The target was a DUF4326 domain-containing protein from Micromonosporaceae.

Target sequence: MGAQSRVRVQGDLYHPVVPSGAVYVGRQGFGLRRSPWANPFSLRSHDRAEALRLYRQWLVGQPALVERARQELAGKQLACWCHVEDACHADVLAEIIG

Starting antibody Fv (heavy chain H: and light chain L:, each numbered sequentially): VH: EVQLVQSGAEVKKPGASVKVSCKASGYTFIFSLMHWVRQAPGQGLEWIGGIDPSTGIAFYRRKFQGRVTMTADTSTSTVYMELSSLRSEDTAVYYCARLILEEFLLDYWGQGTLVTVSS VL: DVQVTQSPSSLSASVGDRVTITCRSSESLLTQDGINYLSWYLHKPGKAPQLLIYEASSRKSGVPDRFSGSGSGTDFTLTISSLQPEDFATYYCQQYNVMPQTFGQGTKVEIK

Computed backbone of the complex, before any changes:
């Protein structure tokens, strides 16, 4: 079990590089497929704090998805596009599966 | 609220360059990409390229590669698009539009800047 | 590039009419997790384009219920259930599944 950590996708948004050993947990992007653990709560409809609160509720309400995350993501860095100083659904995901 | 305010209309001759600005407010500037889209008279919308203001890295549609440069000034929350070697077919309204990083969608647009290229 | 093609190019309608606009993509916009990366915009001359629908069927906050999106894969529809005076505009679909993002040629909805 180790602490899950978040890592930013490398390269640029048009030529992304997921670090070796990390798993992408974000939405569909340029060369990146949407993760089953992507935040479904849009910043178009919610401020960031509310989107993350709803994400937590949504995720914990799905035991099978959480169990799949524990099996597939254990010990791996979680890759997303969020800046390190910004709160991110990957932080919530790491907390719940940790 | 989110606002994107663009510079005013420009009239240019073929072969000149134009630089259009887009000033952002109402959100954290570096957390979203800024894309540029144009509409020529009687035509649909055409994507030109985008820039990540946090890094200054830009990506351009191949058709514009070599003629377009996008830059960002984080101190003024402003992006710029410069298009060089203008042709009459570059006559269009040019829009900036915000792309939210986690959603990859153009959700807020500037009011547009008409660029007219005529002899 | 992924091409999206709208139909019709223009239509005439009266206030209260039901309007449908179609968008066809040259490649599927449906991802493995069931999301279609297609959006719809409203555009009036001299105004900024406005996002109406994203993910094929989700309304942006503040967009009236009379606007709805449907479809999956390559075929999509925007429906305006009861046209209002402020809805006379040009409508665009856009795919944002792959770069470059591309727009349909537009559908102009005019007052009859």
């Amino acid at each position: 079990m180790g602490a899950q950590s978040r890592v930013r996708v490398q390269g640029d948004l048009y030529h992304p590089v997921v670090p070796s050993g990390a798993v992408y947990v974000g939405r569909q992007g340029f060369g990146l497929r949407r993760s089953p653990w992507a935040n479904p709560f849009s910043l178009r409809s919610h401020d960031r704090a509310e989107a993350l609160r709803l994400y937590r509720q949504w995720l914990v309400g799905q035991p099978a998805l959480v169990e799949r995350a524990r099996q597939e993501l254990a010990g791996k860095q979680l890759a997303c596009w969020c800046h390190v100083e910004d709160a991110c659904h990957a932080d919530v995901l790491a907390e719940i599966i940790g | 609220e989110v606002q994107l305010v663009q510079s005013g209309a420009e009239v240019k001759k073929p072969g000149a360059s134009v630089k259009v600005s887009c000033k952002a407010s109402g959100y954290t500037f570096i957390f979203s990409l800024m894309h540029w889209v144009r509409q020529a008279p009687g035509q649909g919308l055409e994507w030109i390229g985008g820039i990540d203001p946090s890094t200054g890295i830009a990506f351009y549609r191949r058709k514009f590669q070599g003629r377009v440069t996008m830059t960002a000034d984080t101190s003024t929350s402003t992006v710029y698009m410069e298009l060089s070697s203008l042709r009459s077919e570059d006559t269009a309204v040019y829009y900036c539009a915000r792309l939210i990083l986690e959603e990859f969608l153009l959700d807020y647009w500037g009011q547009g800047t008409l660029v007219t290229v005529s002899s | 590039d992924v091409q999206v093609t709208q139909s019709p190019s223009s239509l005439s309608a009266s206030v209260g009419d039901r309007v449908t606009i179609t968008c066809r993509s040259s490649e599927s916009l449906l991802t493995q997790d069931g999301i279609n990366y297609l959006s719809w915009y409203l555009h009036k001359p001299g105004k900024a384009p406005q996002l109406l629908i994203y993910e094929a069927s989700s309304r942006k906050s503040g967009v009236p219920d009379r606007f709805s999106g449907s479809g999956s894969g390559t075929d999509f529809t925007l429906t305006i259930s009861s046209l209002q005076p402020e809805d006379f505009a040009t409508y665009y679909c856009q795919q944002y599944n792959v770069m470059p993002q591309t727009f349909g040629q537009g559908t102009k909805v005019e007052i009859k």

All structures and binding outcomes here were computed, and none was measured.

## Step 1: L:Thr31

The first swap put alanine in place of L:Thr31 in CDR-L1, whose contacts were unknown because the starting design had no reliable pose. With it, the binder was expected to bind less tightly. The variant also lacked a reliable pose, leaving the result unexplained.

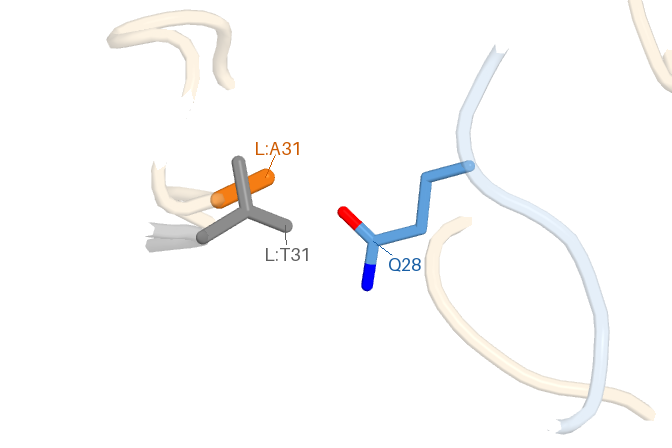
Alanine (orange) in place of L:Thr31 (gray), with target Gln28 (blue). Throughout, dashed lines are the polar contacts of just the one model drawn; the description keeps to bonds found in a majority of the models.

## Step 2: H:Asp107 and L:Tyr54

Phenylalanine went in place of H:Asp107 in CDR-H3, and methionine in place of framework L:Tyr54, neither with known contacts. The pair worsened predicted binding. No dependable pose emerged, and the two effects could not be separated.

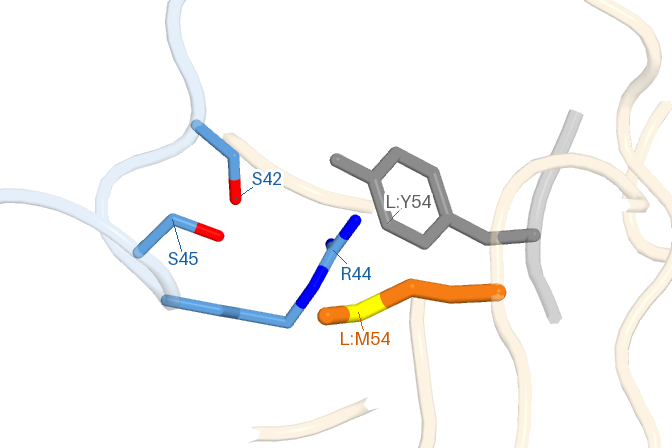
Methionine in place of L:Tyr54, with target Ser42, Arg44 and Ser45.

## Step 3: H:Phe59

With leucine in place of H:Phe59, a CDR-H2 residue whose partners were likewise unknown, modelled binding went down. An aromatic ring may have mattered here, but the pose remained too uncertain to tell.

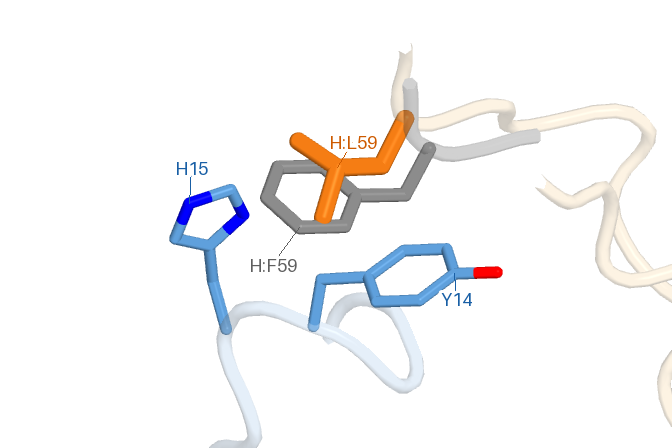
Leucine in place of H:Phe59, with target Tyr14 and His15.

## Step 4: H:Ile57

With histidine in place of H:Ile57, another CDR-H2 residue without known contacts, the binder was expected to bind far more tightly. The complex now had a credible pose, in which histidine lay against target Asp12 and hydrogen-bonded to it. A polar ring probably suited that carboxylate better than a hydrocarbon did. This variant replaced the start as the parent sequence.

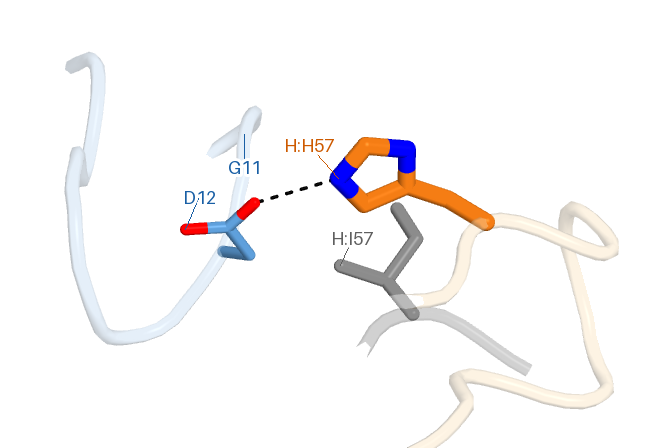
Histidine in place of H:Ile57, with target Gly11 and Asp12.

## Step 5: L:Asp33

Asparagine went in place of L:Asp33 in CDR-L1, which had formed a salt bridge with target Arg34. The swap greatly worsened predicted binding. The pose became uncertain, and since asparagine is similar in size, the missing charge was the likely cause.

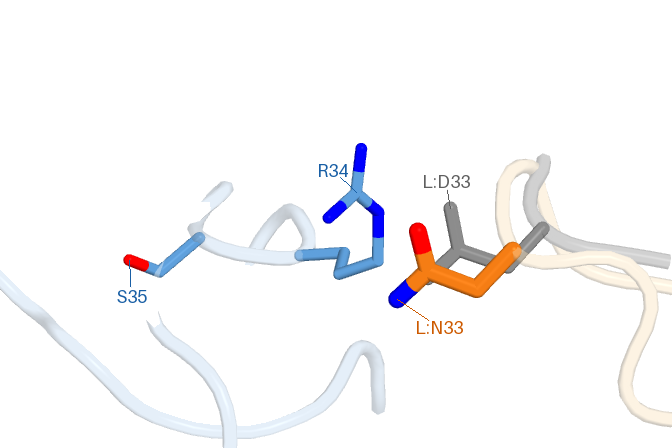
Asparagine in place of L:Asp33, overlaid on the parent's pose, with target Arg34 and Ser35.

## Step 6: L:Asp33 and L:Val98

This step put glutamate in place of L:Asp33, the partner of target Arg34, and isoleucine in place of L:Val98 in CDR-L3, which grazed target Phe30. Computed binding went down. Glutamate touched Arg34 without a salt bridge, and isoleucine found no steady partner. L:Thr31 gained a hydrogen bond to target Gln28, while H:Phe104 lost target Leu13. The longer acid may have fitted poorly, though either swap could have been responsible.

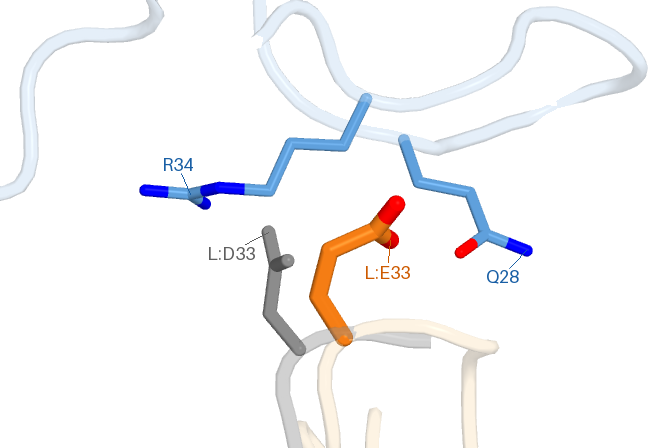
Glutamate in place of L:Asp33, with target Gln28 and Arg34.

## Step 7: L:Met99

L:Met99 in CDR-L3 rested against target Leu13, Tyr14 and Phe30. With leucine in its place, the binder was expected to bind much less tightly. No reliable pose remained, perhaps because a branched side chain could not follow this hydrophobic patch as flexible methionine did.

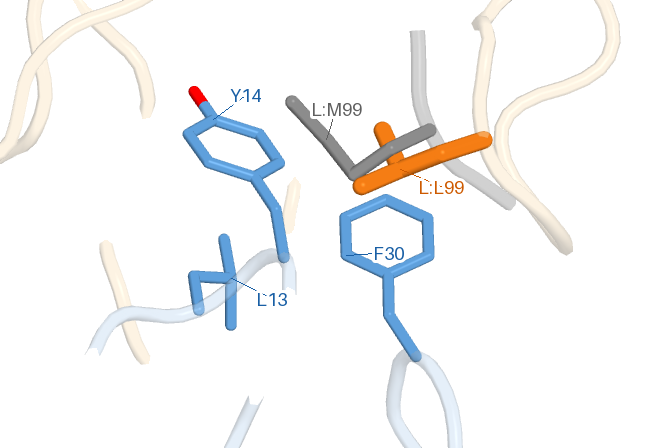
Leucine in place of L:Met99, with target Leu13, Tyr14 and Phe30.

## Step 8: H:Thr55 and H:Glu103

Glutamine went in place of H:Thr55 in CDR-H2, which brushed target Arg8, and tyrosine in place of H:Glu103 in CDR-H3, which touched target Arg27 and hydrogen-bonded to Ser42 and the Leu43 backbone. Together they sharply worsened predicted binding.

Glutamine made no lasting contact, and tyrosine met Ser42 and Leu43 without hydrogen bonds. The pose shifted, taking H:Arg98, H:Leu105 and H:Asp107 out of their close contacts with target Arg44. Losing glutamate's hydrogen bonds plausibly contributed, although neither swap was tested alone.

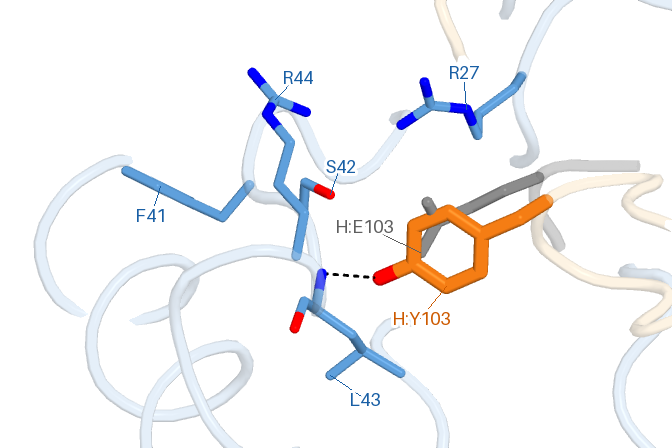
Tyrosine in place of H:Glu103, with target Arg27, Ser42, Leu43 and Arg44.

## Step 9: H:Leu101 and H:Asp107

In CDR-H3, tyrosines went in place of H:Leu101, which leaned on target Trp81, and H:Asp107, which was salt-bridged to target Arg44. Modelled binding fell steeply. The binder could no longer be placed reliably, possibly because of crowding at Trp81, the lost charge, or both.

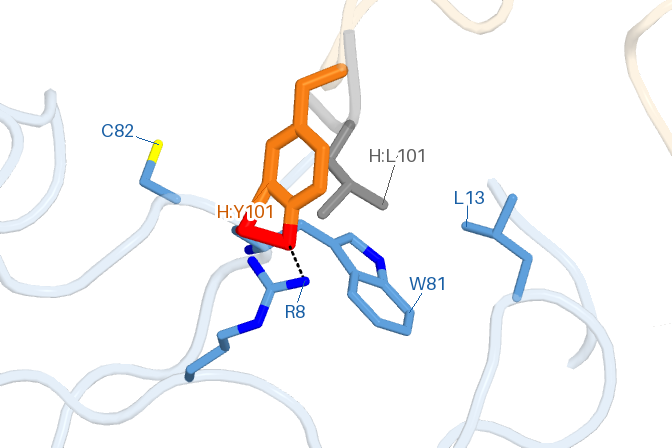
Tyrosine in place of H:Leu101, with target Arg8, Leu13, Trp81 and Cys82.

## Step 10: L:Lys60

With glutamine in place of L:Lys60, a CDR-L2 residue that only skimmed target Arg44, the binder was expected to bind about as tightly. Glutamine's contact was equally faint, suggesting that neither side chain contributed much, though L:Ser61 lost its backbone hydrogen bond with Arg44. The swap was not kept.

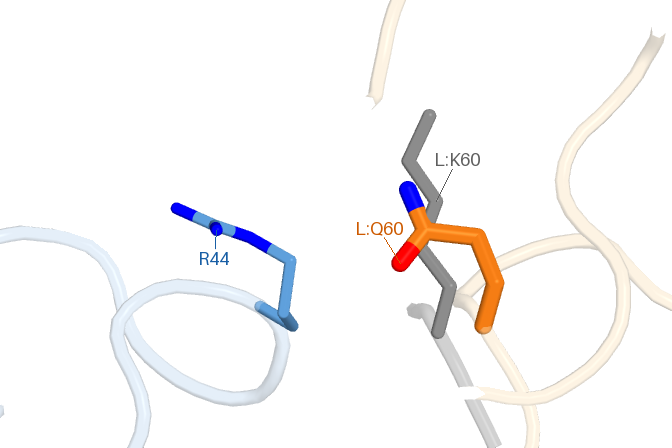
Glutamine in place of L:Lys60, with target Arg44.

## Step 11: L:Met99

Valine in place of L:Met99, the residue covering target Leu13, Tyr14 and Phe30, made predicted binding much worse. The pose was uncertain, but valine was probably too short and branched to span the patch.

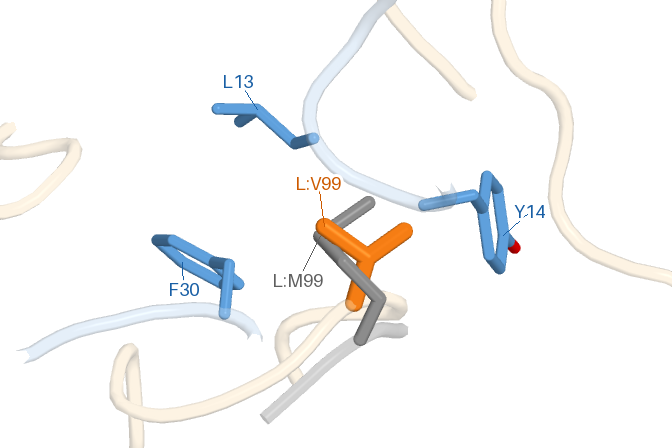
Valine in place of L:Met99, overlaid on the parent's pose, with target Leu13, Tyr14 and Phe30.

## Step 12: H:Glu103

Aspartate went in place of H:Glu103, which contacted target Arg27, Ser42 and Leu43. Computed binding stayed roughly put. Aspartate kept both hydrogen bonds and formed salt bridges with target Arg27 and Arg44. H:Ile100 gained contact with Leu43, while L:Ser61 lost its backbone bond to Arg44. Either acid apparently served, and the parent sequence stayed unchanged.

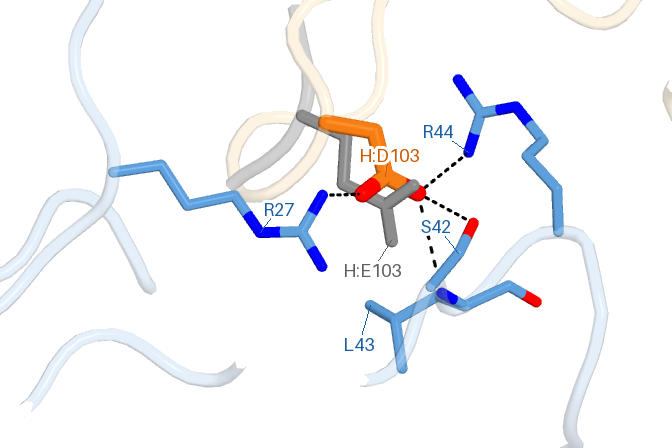
Aspartate in place of H:Glu103, with target Arg27, Ser42, Leu43 and Arg44.

## Step 13: H:Ser54

H:Ser54 in CDR-H2 hydrogen-bonded to target Arg8. With asparagine in its place, the binder was expected to bind far less tightly. There was no trustworthy pose; the larger amide may not have fitted where the hydroxyl did.

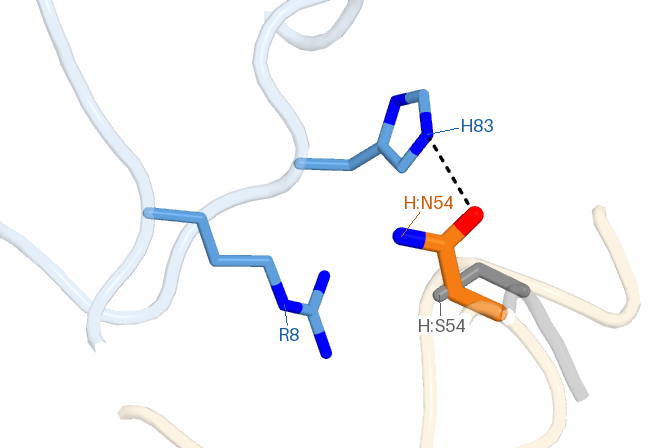
Asparagine in place of H:Ser54, with target Arg8 and His83.

## Step 14: L:Gln32 and L:Gln101

Aspartate went in place of L:Gln32 in CDR-L1, whose backbone hydrogen-bonded to target Gln28, and phenylalanine in place of L:Gln101 in CDR-L3, which grazed target Phe30. The pair improved predicted binding, and both joined the parent sequence.

Aspartate kept the backbone bond and added a salt bridge to target Arg33, while phenylalanine settled against Phe30. H:Leu99 lost contact with target Leu13, and H:Glu102 its salt bridge with target Arg48. Charge pairing, aromatic packing or both could have supplied the gain.

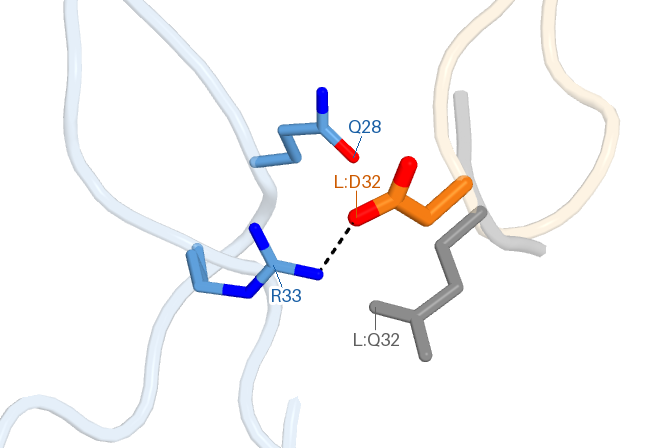
Aspartate in place of L:Gln32, with target Gln28 and Arg33.

## Step 15: H:Glu103 and L:Met99

This step put leucine in place of H:Glu103, hydrogen-bonded to target Ser42 and Leu43, and phenylalanine in place of L:Met99, seated on target Leu13, Tyr14 and Phe30. Modelled binding dropped sharply, and no clear pose survived. Leucine's side chain cannot hydrogen-bond and phenylalanine is bulky and rigid, so either may have hurt.

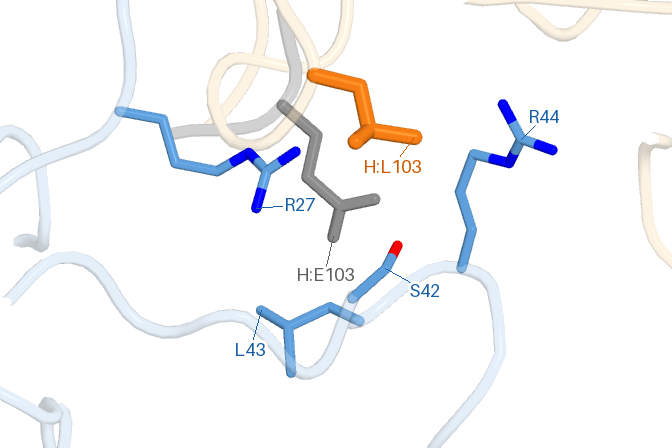
Leucine in place of H:Glu103, with target Arg27, Ser42, Leu43 and Arg44.

## Step 16: L:Lys60

With valine in place of L:Lys60, which still only brushed target Arg44, the binder was expected to bind more tightly. Valine touched Arg44 just as lightly, H:Leu33 lost target Leu13, and L:Asp32 lost its salt bridge with target Arg33, so the contacts did not explain the gain. The swap entered the parent sequence.

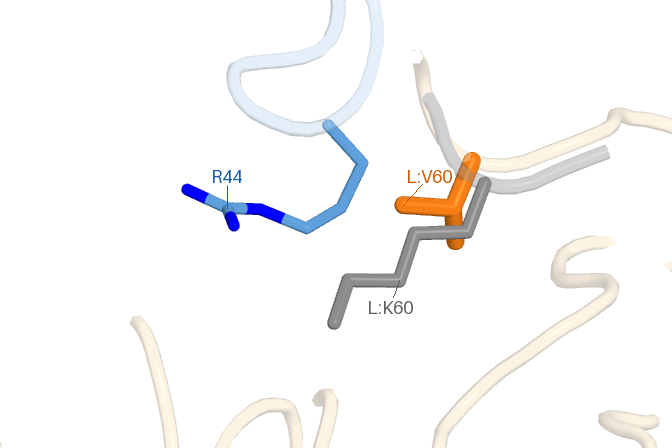
Valine in place of L:Lys60, with target Arg44.

## Step 17: H:Asp107

Tryptophan in place of H:Asp107, the salt-bridge partner of target Arg44, worsened predicted binding. The ring lay against target Leu43 and Arg44. H:Arg98 no longer sat near Arg44, L:Ser61 lost its backbone bond there, and H:Leu33 replaced H:Phe104 against target Leu13. The added packing seemingly could not make up for the lost polar contacts.

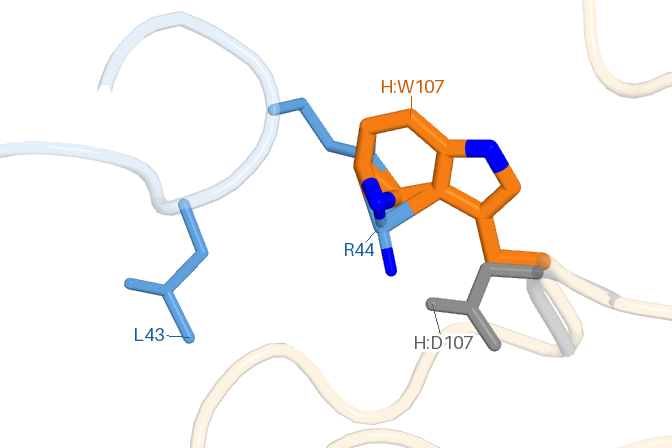
Tryptophan in place of H:Asp107, with target Leu43 and Arg44.

## Step 18: H:Ser54 and H:Leu101

Threonine went in place of H:Ser54, hydrogen-bonded to target Arg8, and phenylalanine in place of H:Leu101, which touched target Trp81. Computed binding went down steeply, leaving no dependable pose. Extra bulk at either site may have been the cause.

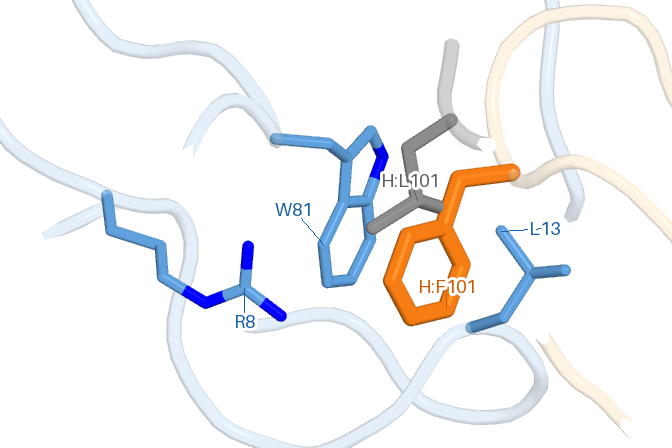
Phenylalanine in place of H:Leu101, with target Arg8, Leu13 and Trp81.

## What the predictions favored

The best design came from step 16 and carried H:His57, L:Asp32, L:Val60 and L:Phe101. It was predicted to bind far better than the start.

Final sequence: VH: EVQLVQSGAEVKKPGASVKVSCKASGYTFIFSLMHWVRQAPGQGLEWIGGIDPSTGHAFYRRKFQGRVTMTADTSTSTVYMELSSLRSEDTAVYYCARLILEEFLLDYWGQGTLVTVSS VL: DVQVTQSPSSLSASVGDRVTITCRSSESLLTDDGINYLSWYLHKPGKAPQLLIYEASSRVSGVPDRFSGSGSGTDFTLTISSLQPEDFATYYCQQYNVMPFTFGQGTKVEIK

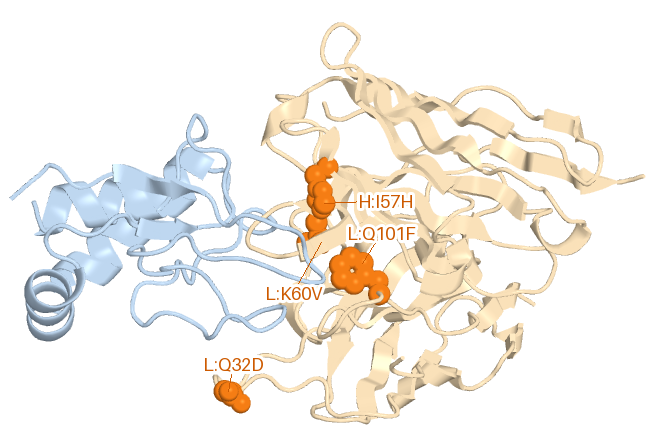
The final complex, with the target pale blue, the binder pale orange and the changed side chains as orange spheres.

The predictions favored acids facing the target's arginines, notably L:Asp33 at Arg34 and H:Asp107 at Arg44. H:Asp52 and L:Glu55 paired with target Arg8 and Arg27 but were never varied. Hydrogen bonds were best served by histidine at H:57 for target Asp12, a small serine at H:54 for Arg8, and either acid at H:103 for Ser42 and the Leu43 backbone.

On the target's hydrophobic patch of Leu13, Tyr14 and Phe30, the favored arrangement was flexible L:Met99 with phenylalanines at H:59, H:104 and L:101, the last introduced only alongside L:Asp32. The best design also kept H:Leu101 on target Trp81, L:Thr31 on Gln28 and L:Tyr54 hydrogen-bonded to Ser42 and Ser45. Valine was preferred at L:60 for no evident reason.

The predictions went against variants that neutralized L:Asp33, H:Glu103 or H:Asp107, put a branched residue at L:99, or enlarged H:Ser54. Aromatics at H:101 and L:99 also fared badly, though only ever tested in paired swaps.